A tryptophan sits at the heart of this site on an ArsR/SmtB family transcription factor from Paracoccaceae, and several helices of a 65-residue minibinder converge on its ring.

Target: MSHQHDTVFRSLSDPTRRAIFERLCLDGAQNVLALTEHAGISQPAVSKHLAVLKQAGLVSGRQEGRQTRYVANVEALAPLVDWTRTMSRFWDAKLDDLDDLLKRMDQ

Starting binder: SEFTEKERQFLSIFKKIREEDPELFEKLKKAPDPPSALMVLLDTYGSGKGDEEIEDDLIEFMSQQ

Predicted complex (target, then binder):
């Protein structure tokens, strides 16, 4: 489980892959044909993106007849959410003050 | 010390960004909020333009739970 979180950032760095994940979050479970309708890329390319998302733990697939139905696992976003929460602690200190923050860190 | 080890790791990554990729650092400072800053990082490393060592440090930080 935890080593799959290693790839969440990398998996969502691709904007096409990010859009596929977002559609699953917004529209619920979809098969590859439905996802391809709005992807702007080929169905084999959508399938490759889904495999990367699945390996990262961001989606699950369930066999449904001849099709796999994919569903988003939004809880896998926890590493990115945690990152934004950590950054929020320092955001009011402003990155212009980074030298002061780093000096306090080293003491 | 007023910082946890996780917070020190986080600030050290920004120090590396400031030293190694000042253009990225300026983009991060211009971001209006932390989710926007995260999007800057995702776009930078998704395009392949970012420093690989910094990317590895970010991933390592995010993988610790």
């Amino acid at each position: 489980m935890s080593h799959q979180h290693d790839t969440v950032f990398r998996s969502l760095s691709d904007p096409t892959r990010r859009a596929i994940f977002e559609r699953l979050c917004l529209d619920g479970a979809q098969n590859v044909l439905a996802l391809t309708e709005h992807a702007g890329i080929s169905q084999p390319a959508v399938s490759k993106h889904l495999a990367v998302l699945k390996q990262a733990g961001l989606v699950s697939g369930r066999q449904e007849g001849r099709q796999t139905r994919y569903v988003a696992n939004v809880e896998a976003l926890a590493p990115l959410v945690d990152w934004t929460r950590t950054m929020s602690r320092f955001w009011d200190a402003k990155l212009d003050d980074l030298d002061d923050l780093l000096k306090r860190m080293d003491q | 010390s007023e910082f946890t080890e996780k917070e020190r790791q986080f600030l050290s990554i920004f120090k590396k960004i400031r030293e190694e990729d000042p253009e990225l650092f300026e983009k991060l400072k211009k971001a209006p909020d932390p989710p926007s800053a995260l999007m800057v990082l995702l776009d930078t490393y998704g395009s392949g333009k970012g420093d690989e060592e910094i990317e590895d440090d970010l991933i390592e930080f995010m993988s610790q739970q």

That tryptophan, W83, belongs to a hydrophobic target surface running from F9 through M87, F90 and W91 to M105, with charged residues around the rim. All structures and binding effects here are model predictions, and experiments might show something different. Each step edits the best binder so far, called the parent.

## Step 1: L41I

Binder L41, in helix 3, rests against target F9 and W83. What happens when it becomes its isomer, isoleucine?

Result: The edit is expected to hurt. I41 touches the same residues, so the contacts do not explain the loss. Branching near the backbone may suit this helix less well.

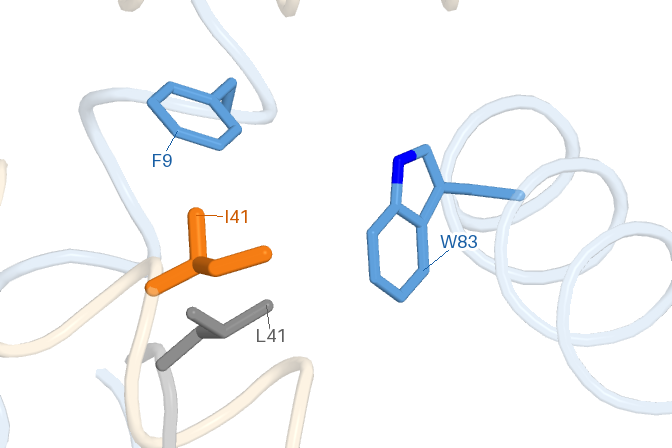
L41I beside target F9 and W83, with the old side chain gray, the new one orange and target residues blue. Here and below, any dashes link polar atoms that lie close in one sampled model; the text counts only contacts that most of the models share.

## Step 2: A37D+D43M

In binder helix 3, A37 touches target M87 and W91, while D43 forms a salt bridge with target R18. How does A37D+D43M fare?

Result: It underperforms badly in silico, with no reliably placed complex. Either a carboxylate among hydrophobic groups or the loss of the salt bridge could be responsible.

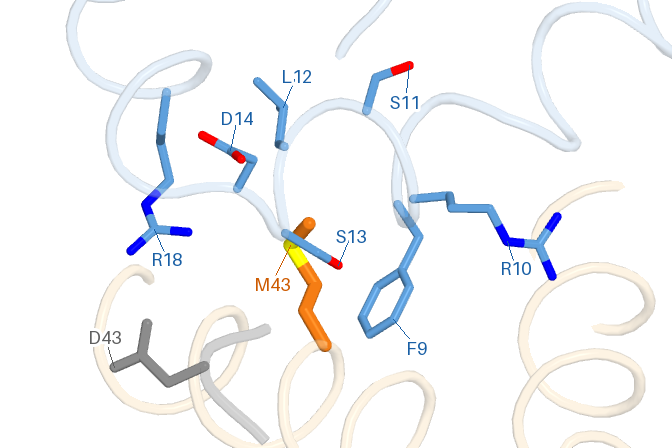
D43M, overlaid on the parent's pose, near target S13, D14 and R18.

## Step 3: K15M+P34T

Binder K15, in helix 1, lies against target L102. Binder P34 begins helix 3 amid target T84, M87, S88 and W91. What does K15M+P34T do?

Result: The pair is expected to hurt greatly, and the binder's placement becomes uncertain. Proline may both start the helix and fit this hollow, although its role cannot be separated from the lysine's.

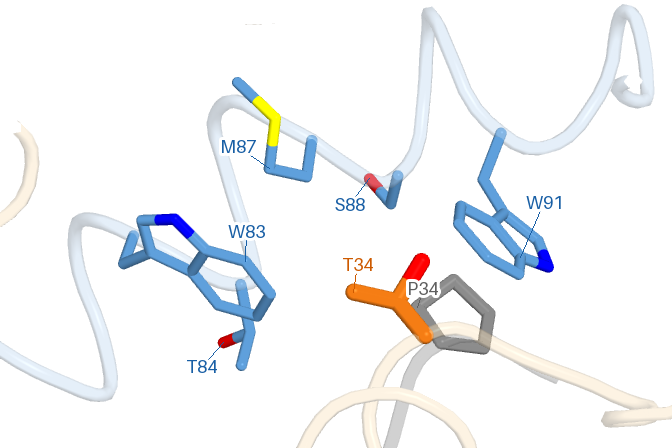
P34T among target T84, M87, S88 and W91.

## Step 4: P34Y+A37M

Binder P34 and A37 both contact target M87 and W91. What follows from enlarging them together?

Result: The variant underperforms the parent in silico. No dependable pose emerges, but the extra bulk plausibly holds helix 3 away from a surface that small residues approach closely.

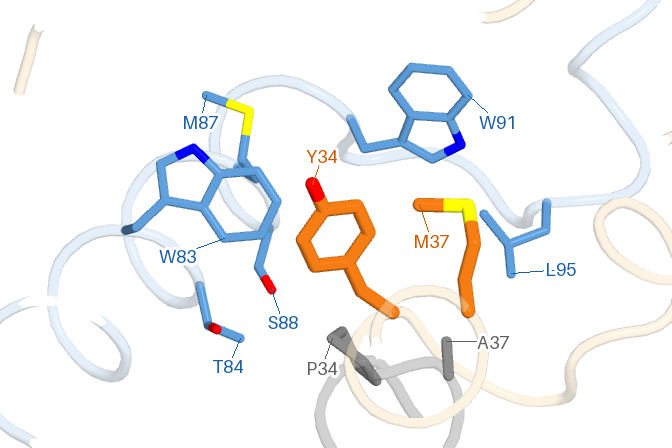
P34Y+A37M near target W83, M87 and W91.

## Step 5: L38F

Binder L38, in helix 3, nestles among target F9, L80, W83 and T84. How does phenylalanine do in this partly aromatic setting?

Result: L38F is expected to hurt, and its contacts cannot be assigned with confidence. The broad, rigid ring may fit poorly where leucine sits, even though both are hydrophobic.

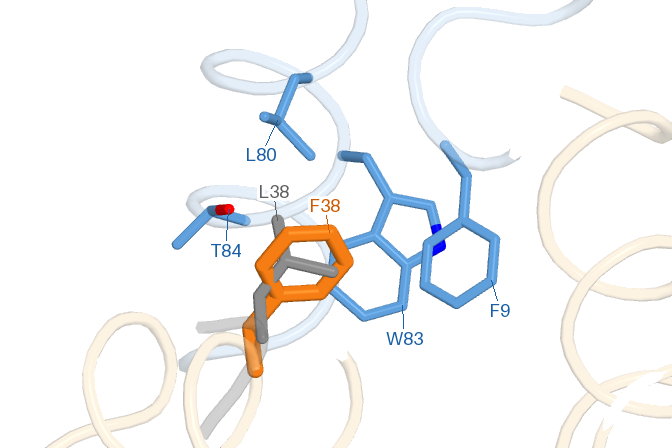
L38F with target F9, L80, W83 and T84.

## Step 6: P34D+S63K

Binder P34 sits against target T84, M87, S88 and W91, whereas S63, in binder helix 4, only grazes target D6. What if both become charged?

Result: In silico, P34D+S63K underperforms by a wide margin and leaves the docking unresolved. Aspartate is the likelier cause, since it puts a charge in a largely nonpolar hollow, but neither edit is tested alone.

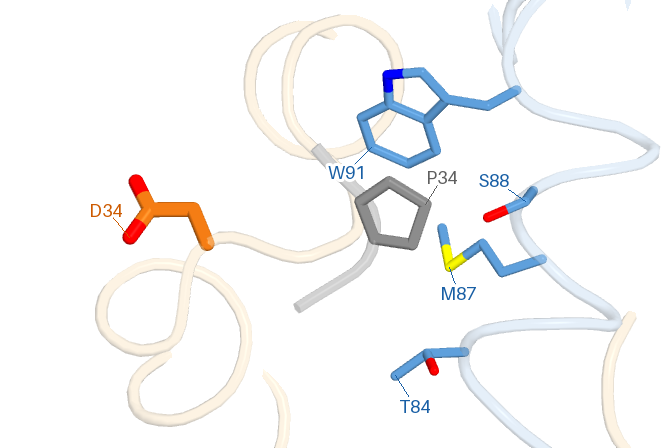
P34D, overlaid on the parent's pose, with target T84, M87, S88 and W91.

## Step 7: F14L+K15R

In binder helix 1, F14 contacts target W83, M87 and L95, and its neighbour K15 touches target L102. How does F14L+K15R fare?

Result: It strongly outperforms the parent in silico and takes its place. L14 meets target L98, while R15 keeps the L102 contact and adds a salt bridge to target D106. Elsewhere, binder F61 picks up target T86, and binder P32 loses its backbone hydrogen bond to target W91. Arginine's reach may secure the acidic rim, and leucine may let the helix settle more easily, but the gain can be credited only to the pair.

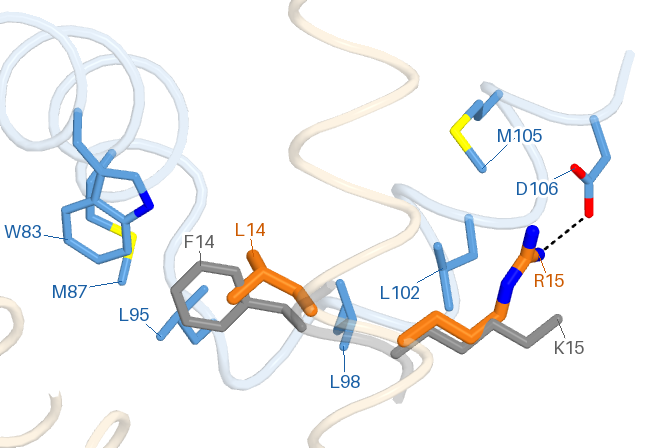
F14L+K15R with target W83, M87, L95, L98, L102 and D106.

## Step 8: D33W

Binder D33, in the loop before helix 3, just brushes target W91. What does a tryptophan do here?

Result: D33W is expected to hurt severely. With no trustworthy pose, the cause is open. Aspartate often caps the start of a helix, so the edit may remove that support, or the large ring may simply lack room.

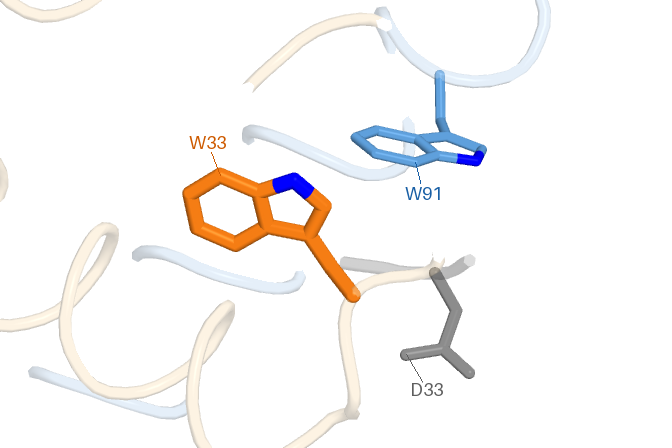
D33W, overlaid on the parent's pose, beside target W91.

## Step 9: L38Q

In the current parent, binder L38 touches target L80, W83 and T84. How does glutamine, similar in size but polar, compare?

Result: It underperforms heavily in silico, and the binder finds no convincing position. An amide here would probably shed water without finding enough hydrogen bonds in return.

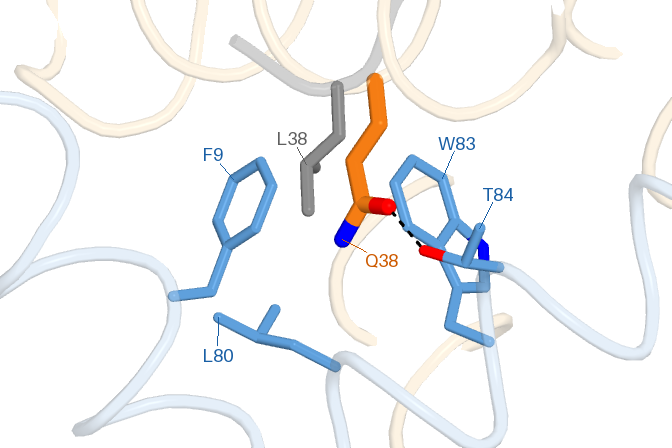
L38Q among target F9, L80, W83 and T84.

## Step 10: F3I+L38Q

Binder F3, in the opening loop, lies on target F90, R104 and M105. What happens when F3I accompanies L38Q, which replaces the leucine touching target L80, W83 and T84?

Result: This combination is expected to hurt greatly, and its geometry is uncertain. L38Q alone already causes a large loss, so little can be inferred about F3I.

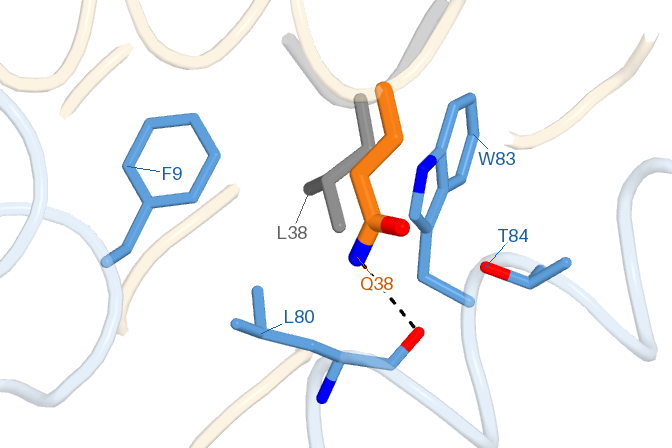
The L38Q edit of this pair, with target F9, L80, W83 and T84.

## Step 11: E7A+L41V

Binder E7, in helix 1, leans on target R89 and F90 and forms a salt bridge with the arginine. Binder L41 contacts target F9 and W83. What comes of shortening both?

Result: E7A+L41V sharply underperforms in silico, without a credible bound arrangement. Alanine cannot keep the salt bridge, and valine may cover the aromatic rings less well. Either change could contribute.

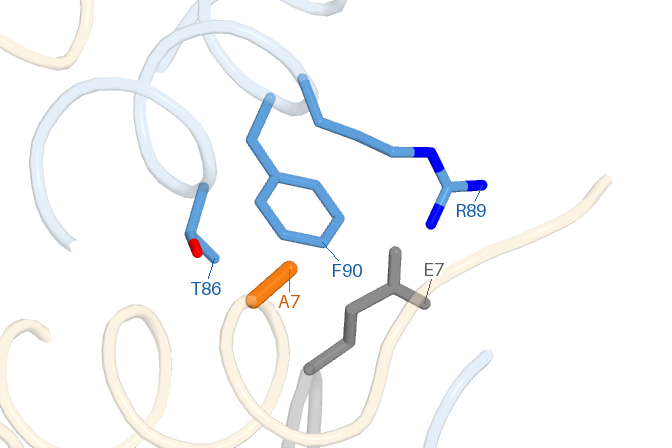
E7A, overlaid on the parent's pose, near target T86, R89 and F90.

## Step 12: A37P

Binder A37 now rests on target W91. How does proline do at this point in helix 3?

Result: The edit is expected to hurt considerably. P37 touches target M87 as well as W91, and binder F3 gains target L101. However, binder P34 loses target T84 and M87, and binder R18 loses target L98. Proline lacks a backbone amide hydrogen and may distort the helix's first turn, displacing its neighbours.

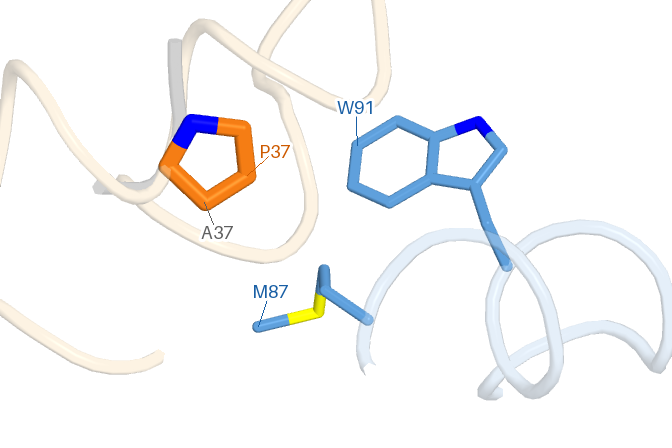
A37P against target M87 and W91.

## Step 13: G46S+L58V

Binder G46, in helix 3, scarcely reaches target S13, and binder L58, in helix 4, contacts target W83. What is the effect of G46S+L58V?

Result: In silico, the variant underperforms by a long way. S46 now sits against target S13, V58 contacts target F9 instead of W83, and binder A37 gains target M87. Leaving W83, or straining the binder's own fold, may outweigh these additions.

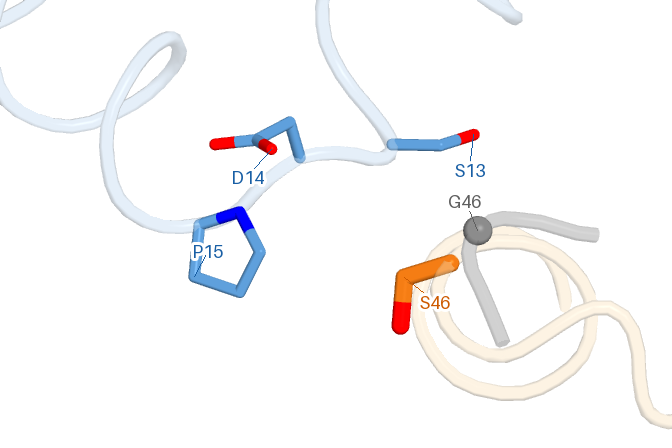
G46S near target S13, D14 and P15.

## Step 14: K29E

Binder K29, in helix 2, lies along target L95 and forms a salt bridge with target D96. What does reversing its charge do?

Result: The reversal is expected to hurt. E29 keeps the L95 contact but loses the salt bridge, while binder L11 gains target L101. Replacing an attraction with neighbouring negative charges probably accounts for the loss.

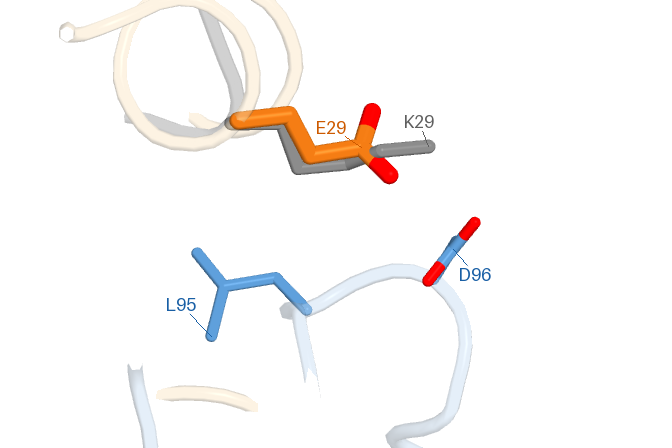
K29E beside target L95 and D96.

## Step 15: Y45D+Q65M

Binder Y45, in helix 3, presses against target F9, while the binder's terminal Q65 has no consistent partner. How does Y45D+Q65M compare with the parent?

Result: It underperforms severely in silico, and no clear pose is found. Trading an aromatic ring for a charge beside target F9 seems the likelier cause, though Q65M cannot be excluded.

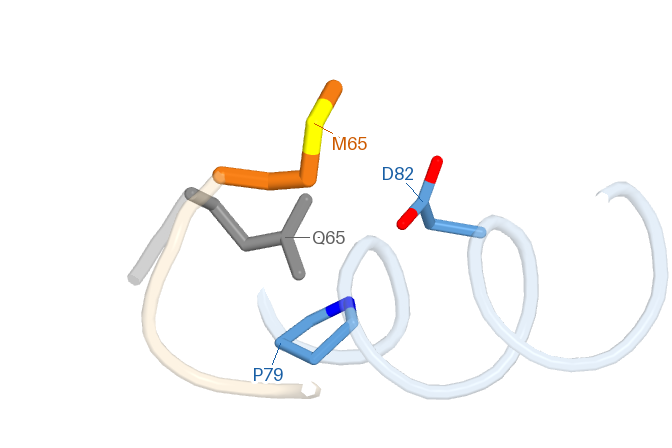
Q65M near target P79 and D82.

## Step 16: F10M

Binder F10, in helix 1, contacts target W83, T86, M87 and F90. What happens when methionine replaces the ring?

Result: F10M is expected to help, and this variant becomes the parent. M10 retains target W83, M87 and F90 but lets go of T86. Binder L14 gains target M87 and F90, and binder F3 gains target L101, although binder R8 loses a hydrogen bond to the backbone of target M105. A flexible hydrophobic chain may allow the rest of helix 1 to fit more closely.

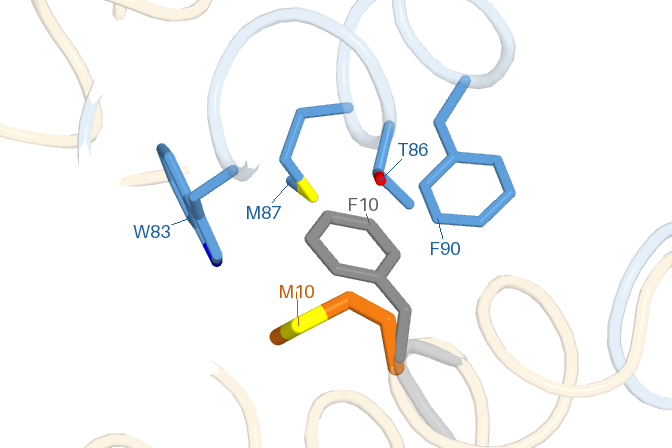
F10M among target W83, T86, M87 and F90.

## Step 17: R8M+L41V

Binder R8, in helix 1, rests on target M105, and binder L41 meets target F9 and W83. What does R8M+L41V do?

Result: The pair underperforms in silico. M8 hardly reaches target M105, while V41 keeps the leucine's partners. Binder M10 gains target T86, and binder E55 gains target F9. Looser contact with M105 may matter, as may valine's branching, which resembles that of isoleucine in step 1.

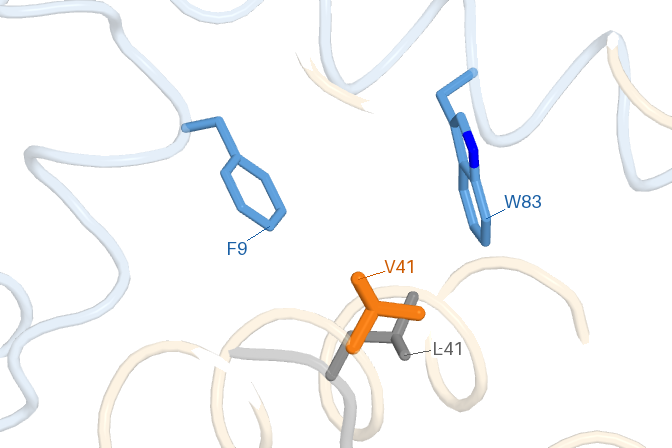
L41V beside target F9 and W83.

## What this target wants

The best design is the step 16 variant, which carries F10M+F14L+K15R and far outperforms the starting binder in silico.

Final binder: SEFTEKERQMLSILRKIREEDPELFEKLKKAPDPPSALMVLLDTYGSGKGDEEIEDDLIEFMSQQ

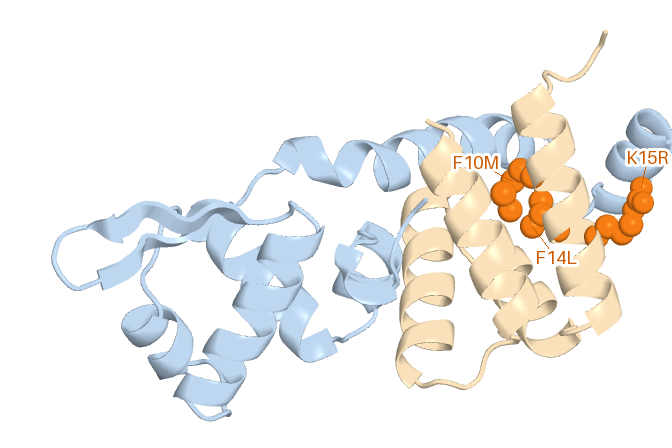
The final complex, with the target pale blue, the binder pale orange and side chains that differ from the start shown as orange spheres.

Along binder helix 1, the predictions favor nonaromatic hydrophobic side chains. M10, L11 and L14 together cover target W83, M87, F90, L98, L101 and M105. Only M10 is supported by a single edit, since L14 arrives together with R15.

In binder helix 3, they favor keeping compact P34 and A37 beside target W91, leucines at 38 and 41 against target W83, and Y45 on target F9. The evidence for P34 and Y45 comes from paired edits. Binder L42, I59, F61 and M62, all untested, complete the modelled cover over target F9 and W83.

At the rim, the predictions favor complementary charges. Binder R15 and R18 pair with target D106 and D99, while binder E2, E7 and D43 meet target R104, R89 and R18, and binder E55 and D56 share target R10. Lysine is preferred to glutamate at binder position 29, although its salt bridge is absent from the final model.

The changes to avoid in the binder, on these predictions, are a polar or aromatic residue at 38, branching near the backbone at 41, proline at 37, tryptophan at 33, and probably added charge or bulk at 34 and 37.